# Fitting a nanobody to a charged site on a monooxygenase

How does a binder grip a surface where charged side chains lie among nonpolar patches? It must cover the patches while giving partners to the polar groups it takes from water. A site on the antibiotic biosynthesis monooxygenase from Rhodospirillales poses this problem.

Target: MSHRAIVFRAECKPEFRADFIARAQRHAAVVRSEPGCIRCDVLVPVEDGNVIFLYELFDDEAALKAHSEMPYMPGWREDIAPMVITRDATFTIVTND

Starting nanobody: EVQLVESGGGLVQPGGSLRLSCAASGFDLLYYDLSWVRQAPGKGLEWVATIHALSMYTDYVDSVKGRFTISRDNAKKSLYLQMNSLRAEDTAVYYCAKGFGRNSPVGYRGQGTLVTVSS

Structure prediction before any mutation:
């Protein structure tokens, strides 16, 4: 079974950039505690900018689906909604694991 | 190519029910947030409901909670909106859309299906 990754992209409202990063770090810490989570990174651009990324890597599709059903996911969506202009999650398959 | 085709609209009395369908092609429905949005005559787009990627979690605009149910059938490549206890203010053209749009319209949507609720 191939590893599965989420590439999450959020364009933050400028006044909420720092708040979004802090909230994302707390979310990532919880995600990292999932049995099927290999890593969950909060990534900032090398250049100054308001687009923030999360890289979330899971053992397989079952681990990814379990993550998507976790009870803290609605709270995460609700908390970040006022902070972002746009958000998008791309679900990917690792080809070299 | 992404295609979304809505159906199931019509004329219904207040308190009635309708089930809207959205036939989707060109992508795997399970891996995207999928939404219903609506546009009442002379008004902008209003987000109605979303079913989130890879889960059964849903979100609804407050005015429809308890009356509308969004669902997805990946095998049939379809998104649904069950609308119960319809009110005149639910009169609108309803669109299915790929993405989440609580505060703004999402990118890809179909041509829409008209729901008219009138006595």
């Amino acid at each position: 079974m191939s590893h599965r990754a989420i590439v999450f992209r959020a364009e933050c409202k400028p006044e909420f950039r720092a708040d979004f990063i802090a909230r994302a770090q707390r979310h990532a810490a919880v995600v990292r505690s999932e049995p099927g989570c290999i890593r969950c990174d909060v990534l900032v651009p090398v250049e100054d900018g308001n687009v923030i990324f999360l890289y979330e890597l899971f053992d397989d599709e079952a681990a990814l689906k379990a993550h998507s059903e976790m009870p803290y996911m609605p709270g995460w969506r609700e908390d970040i909604a006022p902070m972002v202009i746009t958000r998008d999650a791309t679900f990917t398959i690792v080809t070299n694991d | 190519e992404v295609q979304l085709v809505e159906s199931g609209g019509g004329l219904v009395q207040p308190g009635g029910s309708l089930r809207l369908s959205c036939a989707a092609s060109g992508f795997d429905l399970l891996y995207y947030d999928l939404s219903w949005v609506r546009q009442a005559p002379g008004k902008g787009l209003e987000w109605v409901a979303t079913i989130h990627a890879l889960s059964m979690y849903t979100d609804y605009v407050d005015s429809v909670k308890g009356r509308f149910t969004i669902s997805r059938d990946n095998a049939k490549k379809s998104l649904y909106l069950q609308m119960n206890s319809l009110r005149a203010e639910d009169t609108a053209v309803y669109y299915c859309a790929k993405g989440f749009g609580r505060n703004s319209p999402v990118g890809y949507r179909g041509q829409g299906t008209l729901v008219t609720v009138s006595s």

All structures and binding changes here are computed predictions, not observations. Numbering runs sequentially along each chain, not by an antibody scheme. Each variant alters the best nanobody so far, called the reference.

## Tryptophan in place of Leu54

Q: Does tryptophan here improve or worsen binding?

A: It greatly worsens predicted binding. Leu54, in the binder's CDR2 loop, nestles against target Leu64, Lys65 and Phe91. The variant has no reliable placement, suggesting that tryptophan is too bulky.

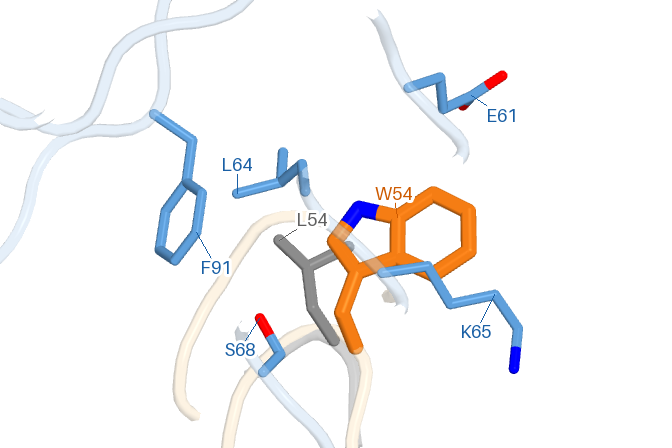
Tryptophan (orange) in place of Leu54 (gray), with target Leu64, Lys65 and Phe91 (blue). Throughout, dashed lines are the polar contacts of just the one model drawn; the description keeps to bonds found in a majority of the models.

## Serine in place of Met56

Q: Is this variant a gain or a loss?

A: A predicted gain, and the new reference. Serine keeps this CDR2 position's backbone hydrogen bond to target Glu69 and adds another through its hydroxyl, a natural partner for carboxylate. Binder Asn103 also gains a hydrogen bond to target Ala81's backbone.

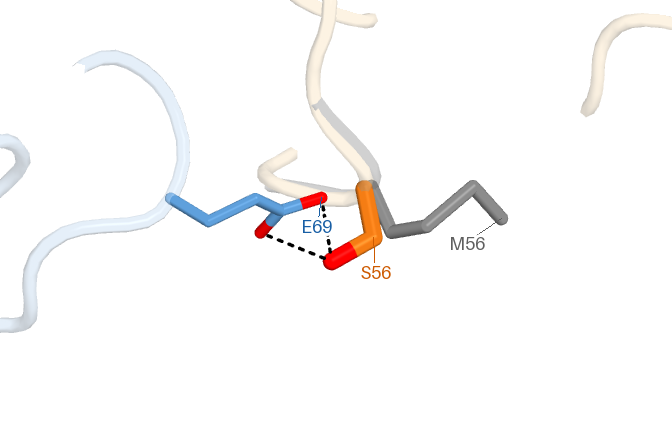
Serine in place of Met56, with target Glu69.

## Leucine in place of Tyr57

Q: How would you characterise this substitution's effect?

A: Very unfavourable: modelled binding suffers badly, with no dependable pose. In CDR2, Tyr57 hydrogen-bonds to the target backbone at Glu69 and Met70 and rests against target Pro74. Leucine lacks both the hydroxyl and the flat ring, which probably matters.

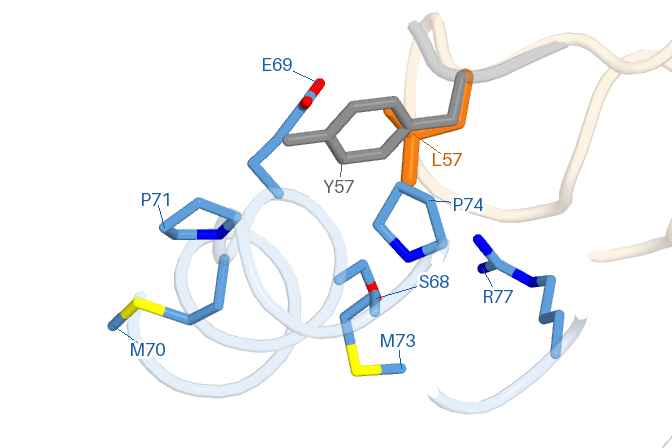
Leucine in place of Tyr57, overlaid on the reference pose, with target Glu69, Met70 and Pro74.

## Asparagine in place of Ser55

Q: If built, would this variant beat the reference?

A: Probably not; it is predicted to fall far short. Ser55 in CDR2 lies against target Ser68 and Glu69. Docking becomes uncertain, perhaps because asparagine fits poorly against that helix.

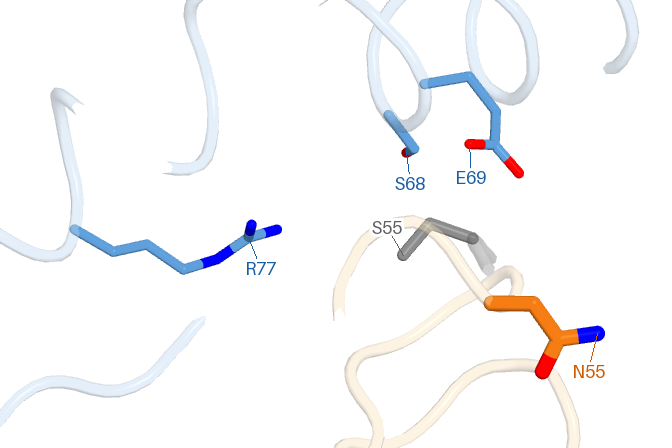
Asparagine in place of Ser55, overlaid on the reference pose, with target Ser68 and Glu69.

## Asparagine in place of Tyr31

Q: I need a binder at least as good as the reference. Does this qualify?

A: No, computed binding is far weaker, with no convincing pose. Tyr31 in CDR1 hydrogen-bonds to target Arg4 and Glu61 while touching target Phe91. Asparagine is presumably too short to do both jobs.

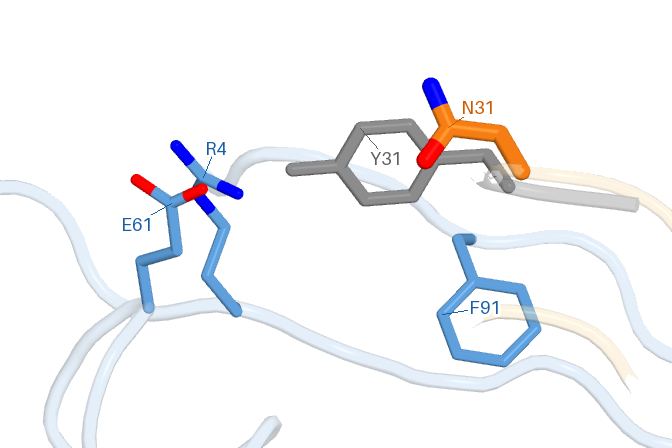
Asparagine in place of Tyr31, with target Arg4, Glu61 and Phe91.

## Leucines in place of Asp33 and Ser104

Q: True or false: this pair boosts affinity?

A: False; predicted affinity drops sharply and the pose becomes uncertain. Neither Asp33 in CDR1 nor Ser104 in CDR3 steadily touches the target in this reference, so contacts do not explain the loss.

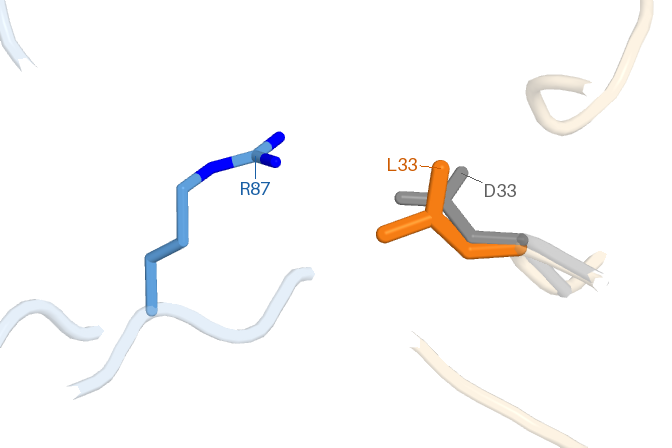
Leucine in place of Asp33, overlaid on the reference pose, with target Arg87.

## Alanine in place of Ser55

Q: Does alanine here improve or worsen binding?

A: It severely worsens predicted binding, leaving no reliable placement. Alanine should fit wherever serine does, so the hydroxyl may matter beside target Ser68 and Glu69, although it shows no hydrogen bond to them.

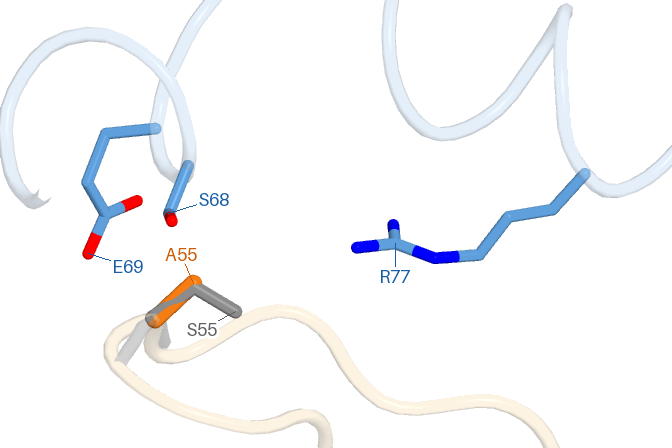
Alanine in place of Ser55, overlaid on the reference pose, with target Ser68 and Glu69.

## Tryptophan in place of Phe100

Q: In your view, is this a gain or a loss?

A: A computed gain, which is carried forward. Phe100 in CDR3 has no lasting contact, whereas tryptophan's larger ring system reaches target Ala81 and Arg87, plausibly burying more surface. Binder Asp33 also gains a salt bridge to target Arg77.

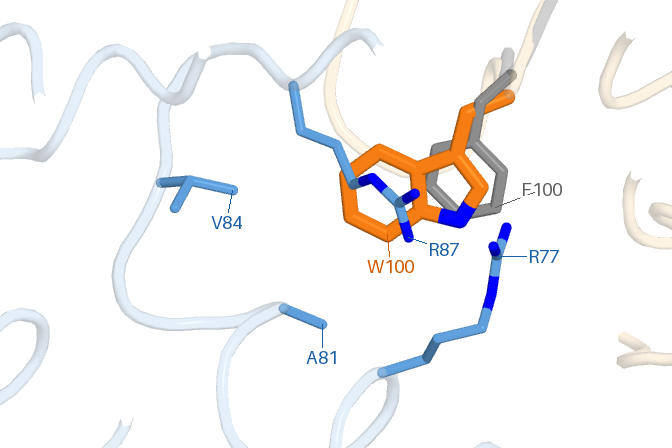
Tryptophan in place of Phe100, with target Ala81 and Arg87.

## Tyrosines in place of His52 and Gly101

Q: What effect does this pair have?

A: A favourable one: predicted binding improves, and both join the reference. In CDR2, Tyr52 lies against target Arg77 as histidine does, but without its hydrogen bond. Position 101 in CDR3 has no steady contact before or after.

Binder Asp33 loses its bridge to target Arg77, and binder Ser55 and Tyr57 lose some packing. The contacts leave the gain unexplained, and neither tyrosine can be credited alone.

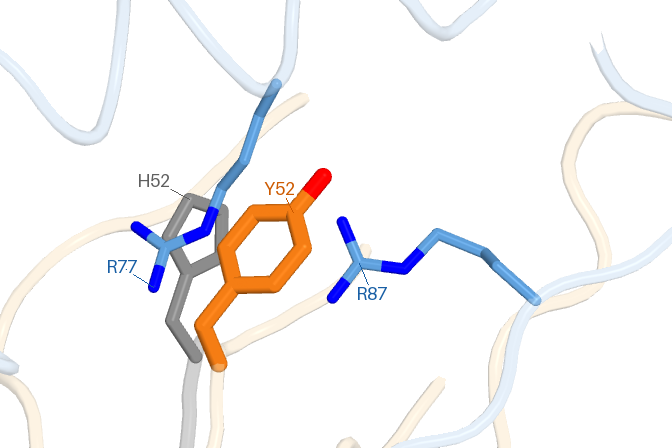
Tyrosine in place of His52, with target Arg77 and Arg87.

## Isoleucine in place of Asn103

Q: Would this variant outdo the reference?

A: Probably not; it is expected to fall short. Asn103 in CDR3 hydrogen-bonds to the target backbone at Ala81 and Val84. Isoleucine preserves the contact with target Ile85 but loses those bonds, the likely cost.

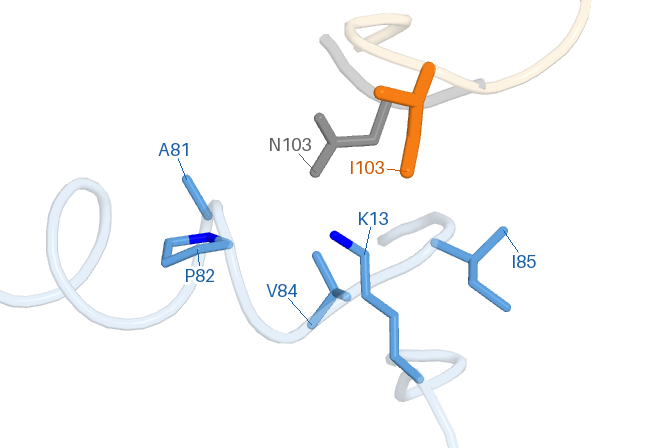
Isoleucine in place of Asn103, with target Ala81, Val84 and Ile85.

## Lysine in place of Arg102

Q: Does this variant at least match the reference?

A: No, modelled binding weakens. Arg102 in CDR3 forms a salt bridge with target Glu78 and leans on target Ala81. Lysine sustains neither, suggesting that arginine's reach and broad guanidinium group matter beyond charge.

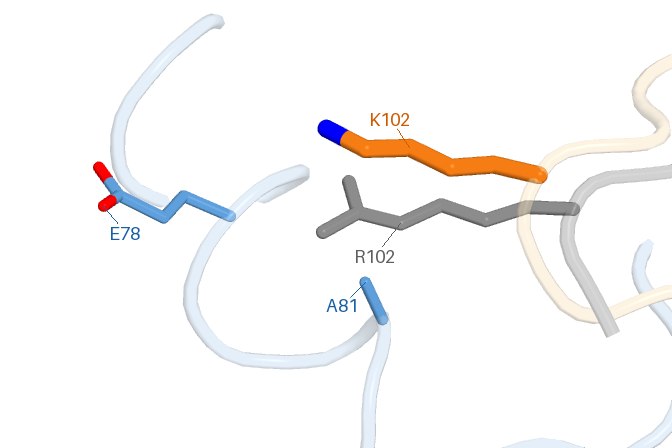
Lysine in place of Arg102, with target Glu78 and Ala81.

## Asparagine in place of Tyr52, methionine in place of Arg102

Q: True or false: these substitutions raise affinity?

A: False; computed affinity falls steeply, and no trustworthy pose emerges. The ring against target Arg77 and the charge facing target Glu78 disappear together, so either loss may contribute.

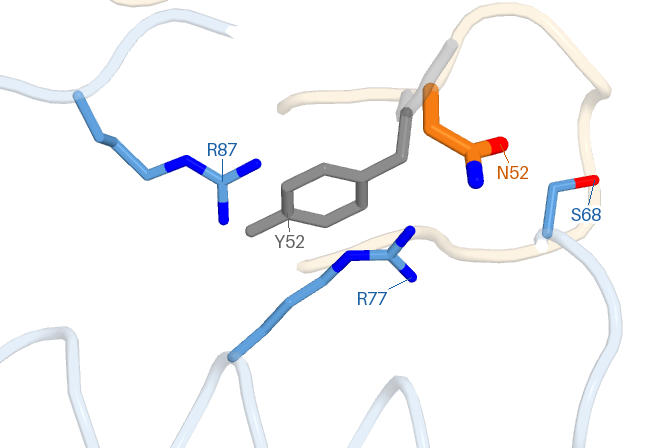
Asparagine in place of Tyr52, overlaid on the reference pose, with target Arg77.

## Methionine in place of Tyr52, leucine in place of Tyr57

Q: Does this pair improve or worsen binding?

A: It greatly worsens predicted binding. Packing survives: methionine touches target Pro74 and Arg77, and leucine touches target Glu69 and Pro74. However, Tyr57's hydrogen bonds vanish, as does binder Tyr31's bond to target Arg4. Leucine alone fares badly in an earlier reference, so it may account for the loss.

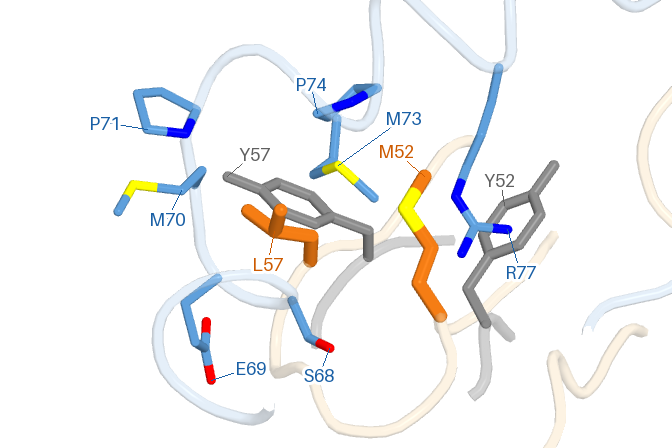
Methionine and leucine in place of Tyr52 and Tyr57, with target Glu69, Pro74 and Arg77.

## Glutamates in place of Asp33 and Tyr52

Q: Would you call this a gain or a loss?

A: A large predicted loss, with uncertain docking. In the current reference, Asp33 forms a salt bridge with target Arg87. Lengthening it may spoil that geometry, while replacing Tyr52 removes the ring against target Arg77. Complementary charge seems insufficient.

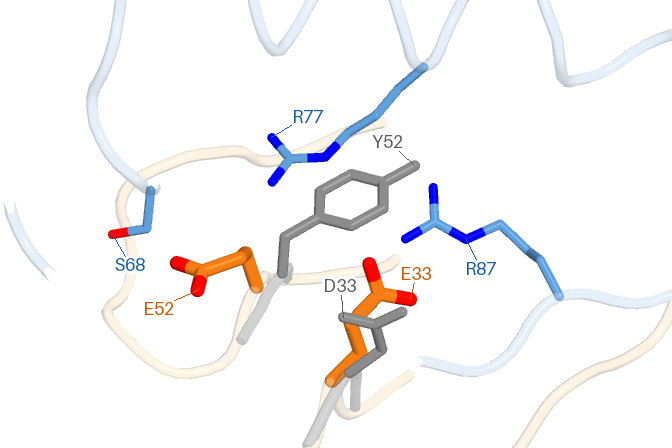
Glutamates in place of Asp33 and Tyr52, overlaid on the reference pose, with target Arg77 and Arg87.

## Tyrosine in place of Ser55, tryptophan in place of Ser104

Q: How would you describe this pair's effect?

A: Strongly unfavourable in the model, which cannot place the binder reliably. Ser55 sits against target Ser68, while Ser104 only grazes target Ile85 and Thr86. Earlier variants make losing Ser55 a plausible cause, but tryptophan may contribute.

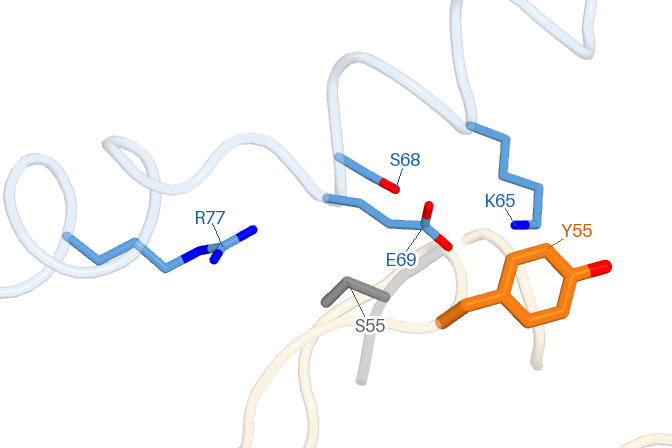
Tyrosine in place of Ser55, with target Ser68 and Glu69.

## Glutamate in place of Tyr52, isoleucine in place of Asn103

Q: If made, would this variant beat the reference?

A: Probably not; it is predicted to trail far behind, without a settled pose. It gives up the ring against target Arg77 and the amide that bonds to target Ala81 and Val84. Isoleucine alone costs less, so glutamate apparently adds harm.

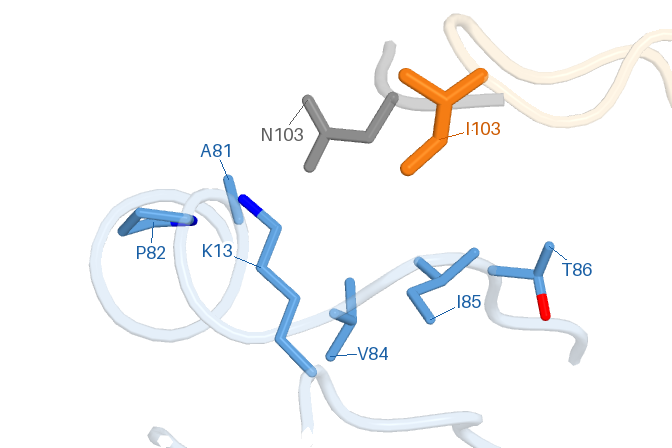
Isoleucine in place of Asn103, with target Ala81, Val84 and Ile85.

## Glycine in place of Asn103

Q: Does this variant clear the bar set by the reference?

A: No, predicted binding falls short. Glycine makes no steady contact, binder Trp100 slips from target Ala81 and Val84, and binder Arg102 also leaves that alanine. Asparagine may therefore anchor its neighbours in the loop.

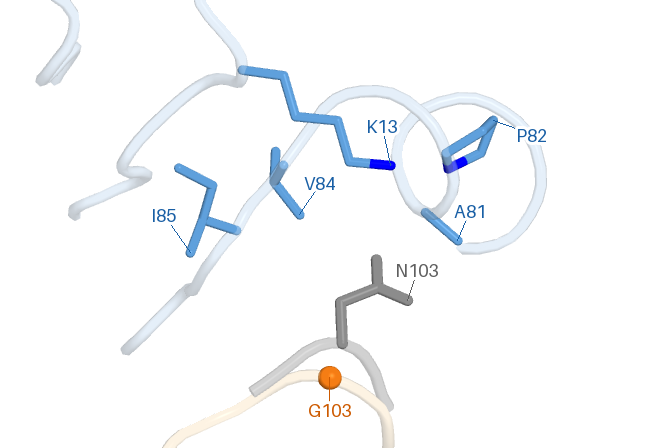
Glycine in place of Asn103, with target Ala81, Val84 and Ile85.

## What this target wants

The best design carries serine in place of Met56, tryptophan in place of Phe100, and tyrosines in place of His52 and Gly101. It is predicted to bind far better than the start, with a confidently modelled interface.

Final nanobody: EVQLVESGGGLVQPGGSLRLSCAASGFDLLYYDLSWVRQAPGKGLEWVATIYALSSYTDYVDSVKGRFTISRDNAKKSLYLQMNSLRAEDTAVYYCAKGWYRNSPVGYRGQGTLVTVSS

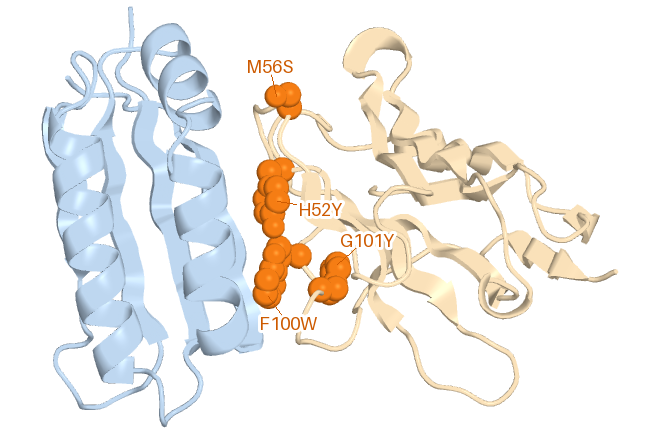
The final complex, with the target pale blue, the binder pale orange and substituted side chains as orange spheres.

In CDR1 and CDR2, the predictions favour tyrosines that both pack and hydrogen-bond at binder positions 31 and 57, alanine at 53 and leucine at 54 against target Phe91, and small hydroxyl-bearing serines at 55 and 56 beside target Ser68 and Glu69. The best design also sets a ring at 52 against target Arg77 and an aspartate at 33 against target Arg87, though neither position is varied alone.

In CDR3, they favour a broad aromatic at 100, arginine at 102 for target Glu78, and asparagine at 103 for the target's exposed backbone. They disfavour extra bulk at 54, replacing serine at 55, exchanging arginine for lysine at 102, and trading hydrogen-bonding side chains for purely nonpolar ones.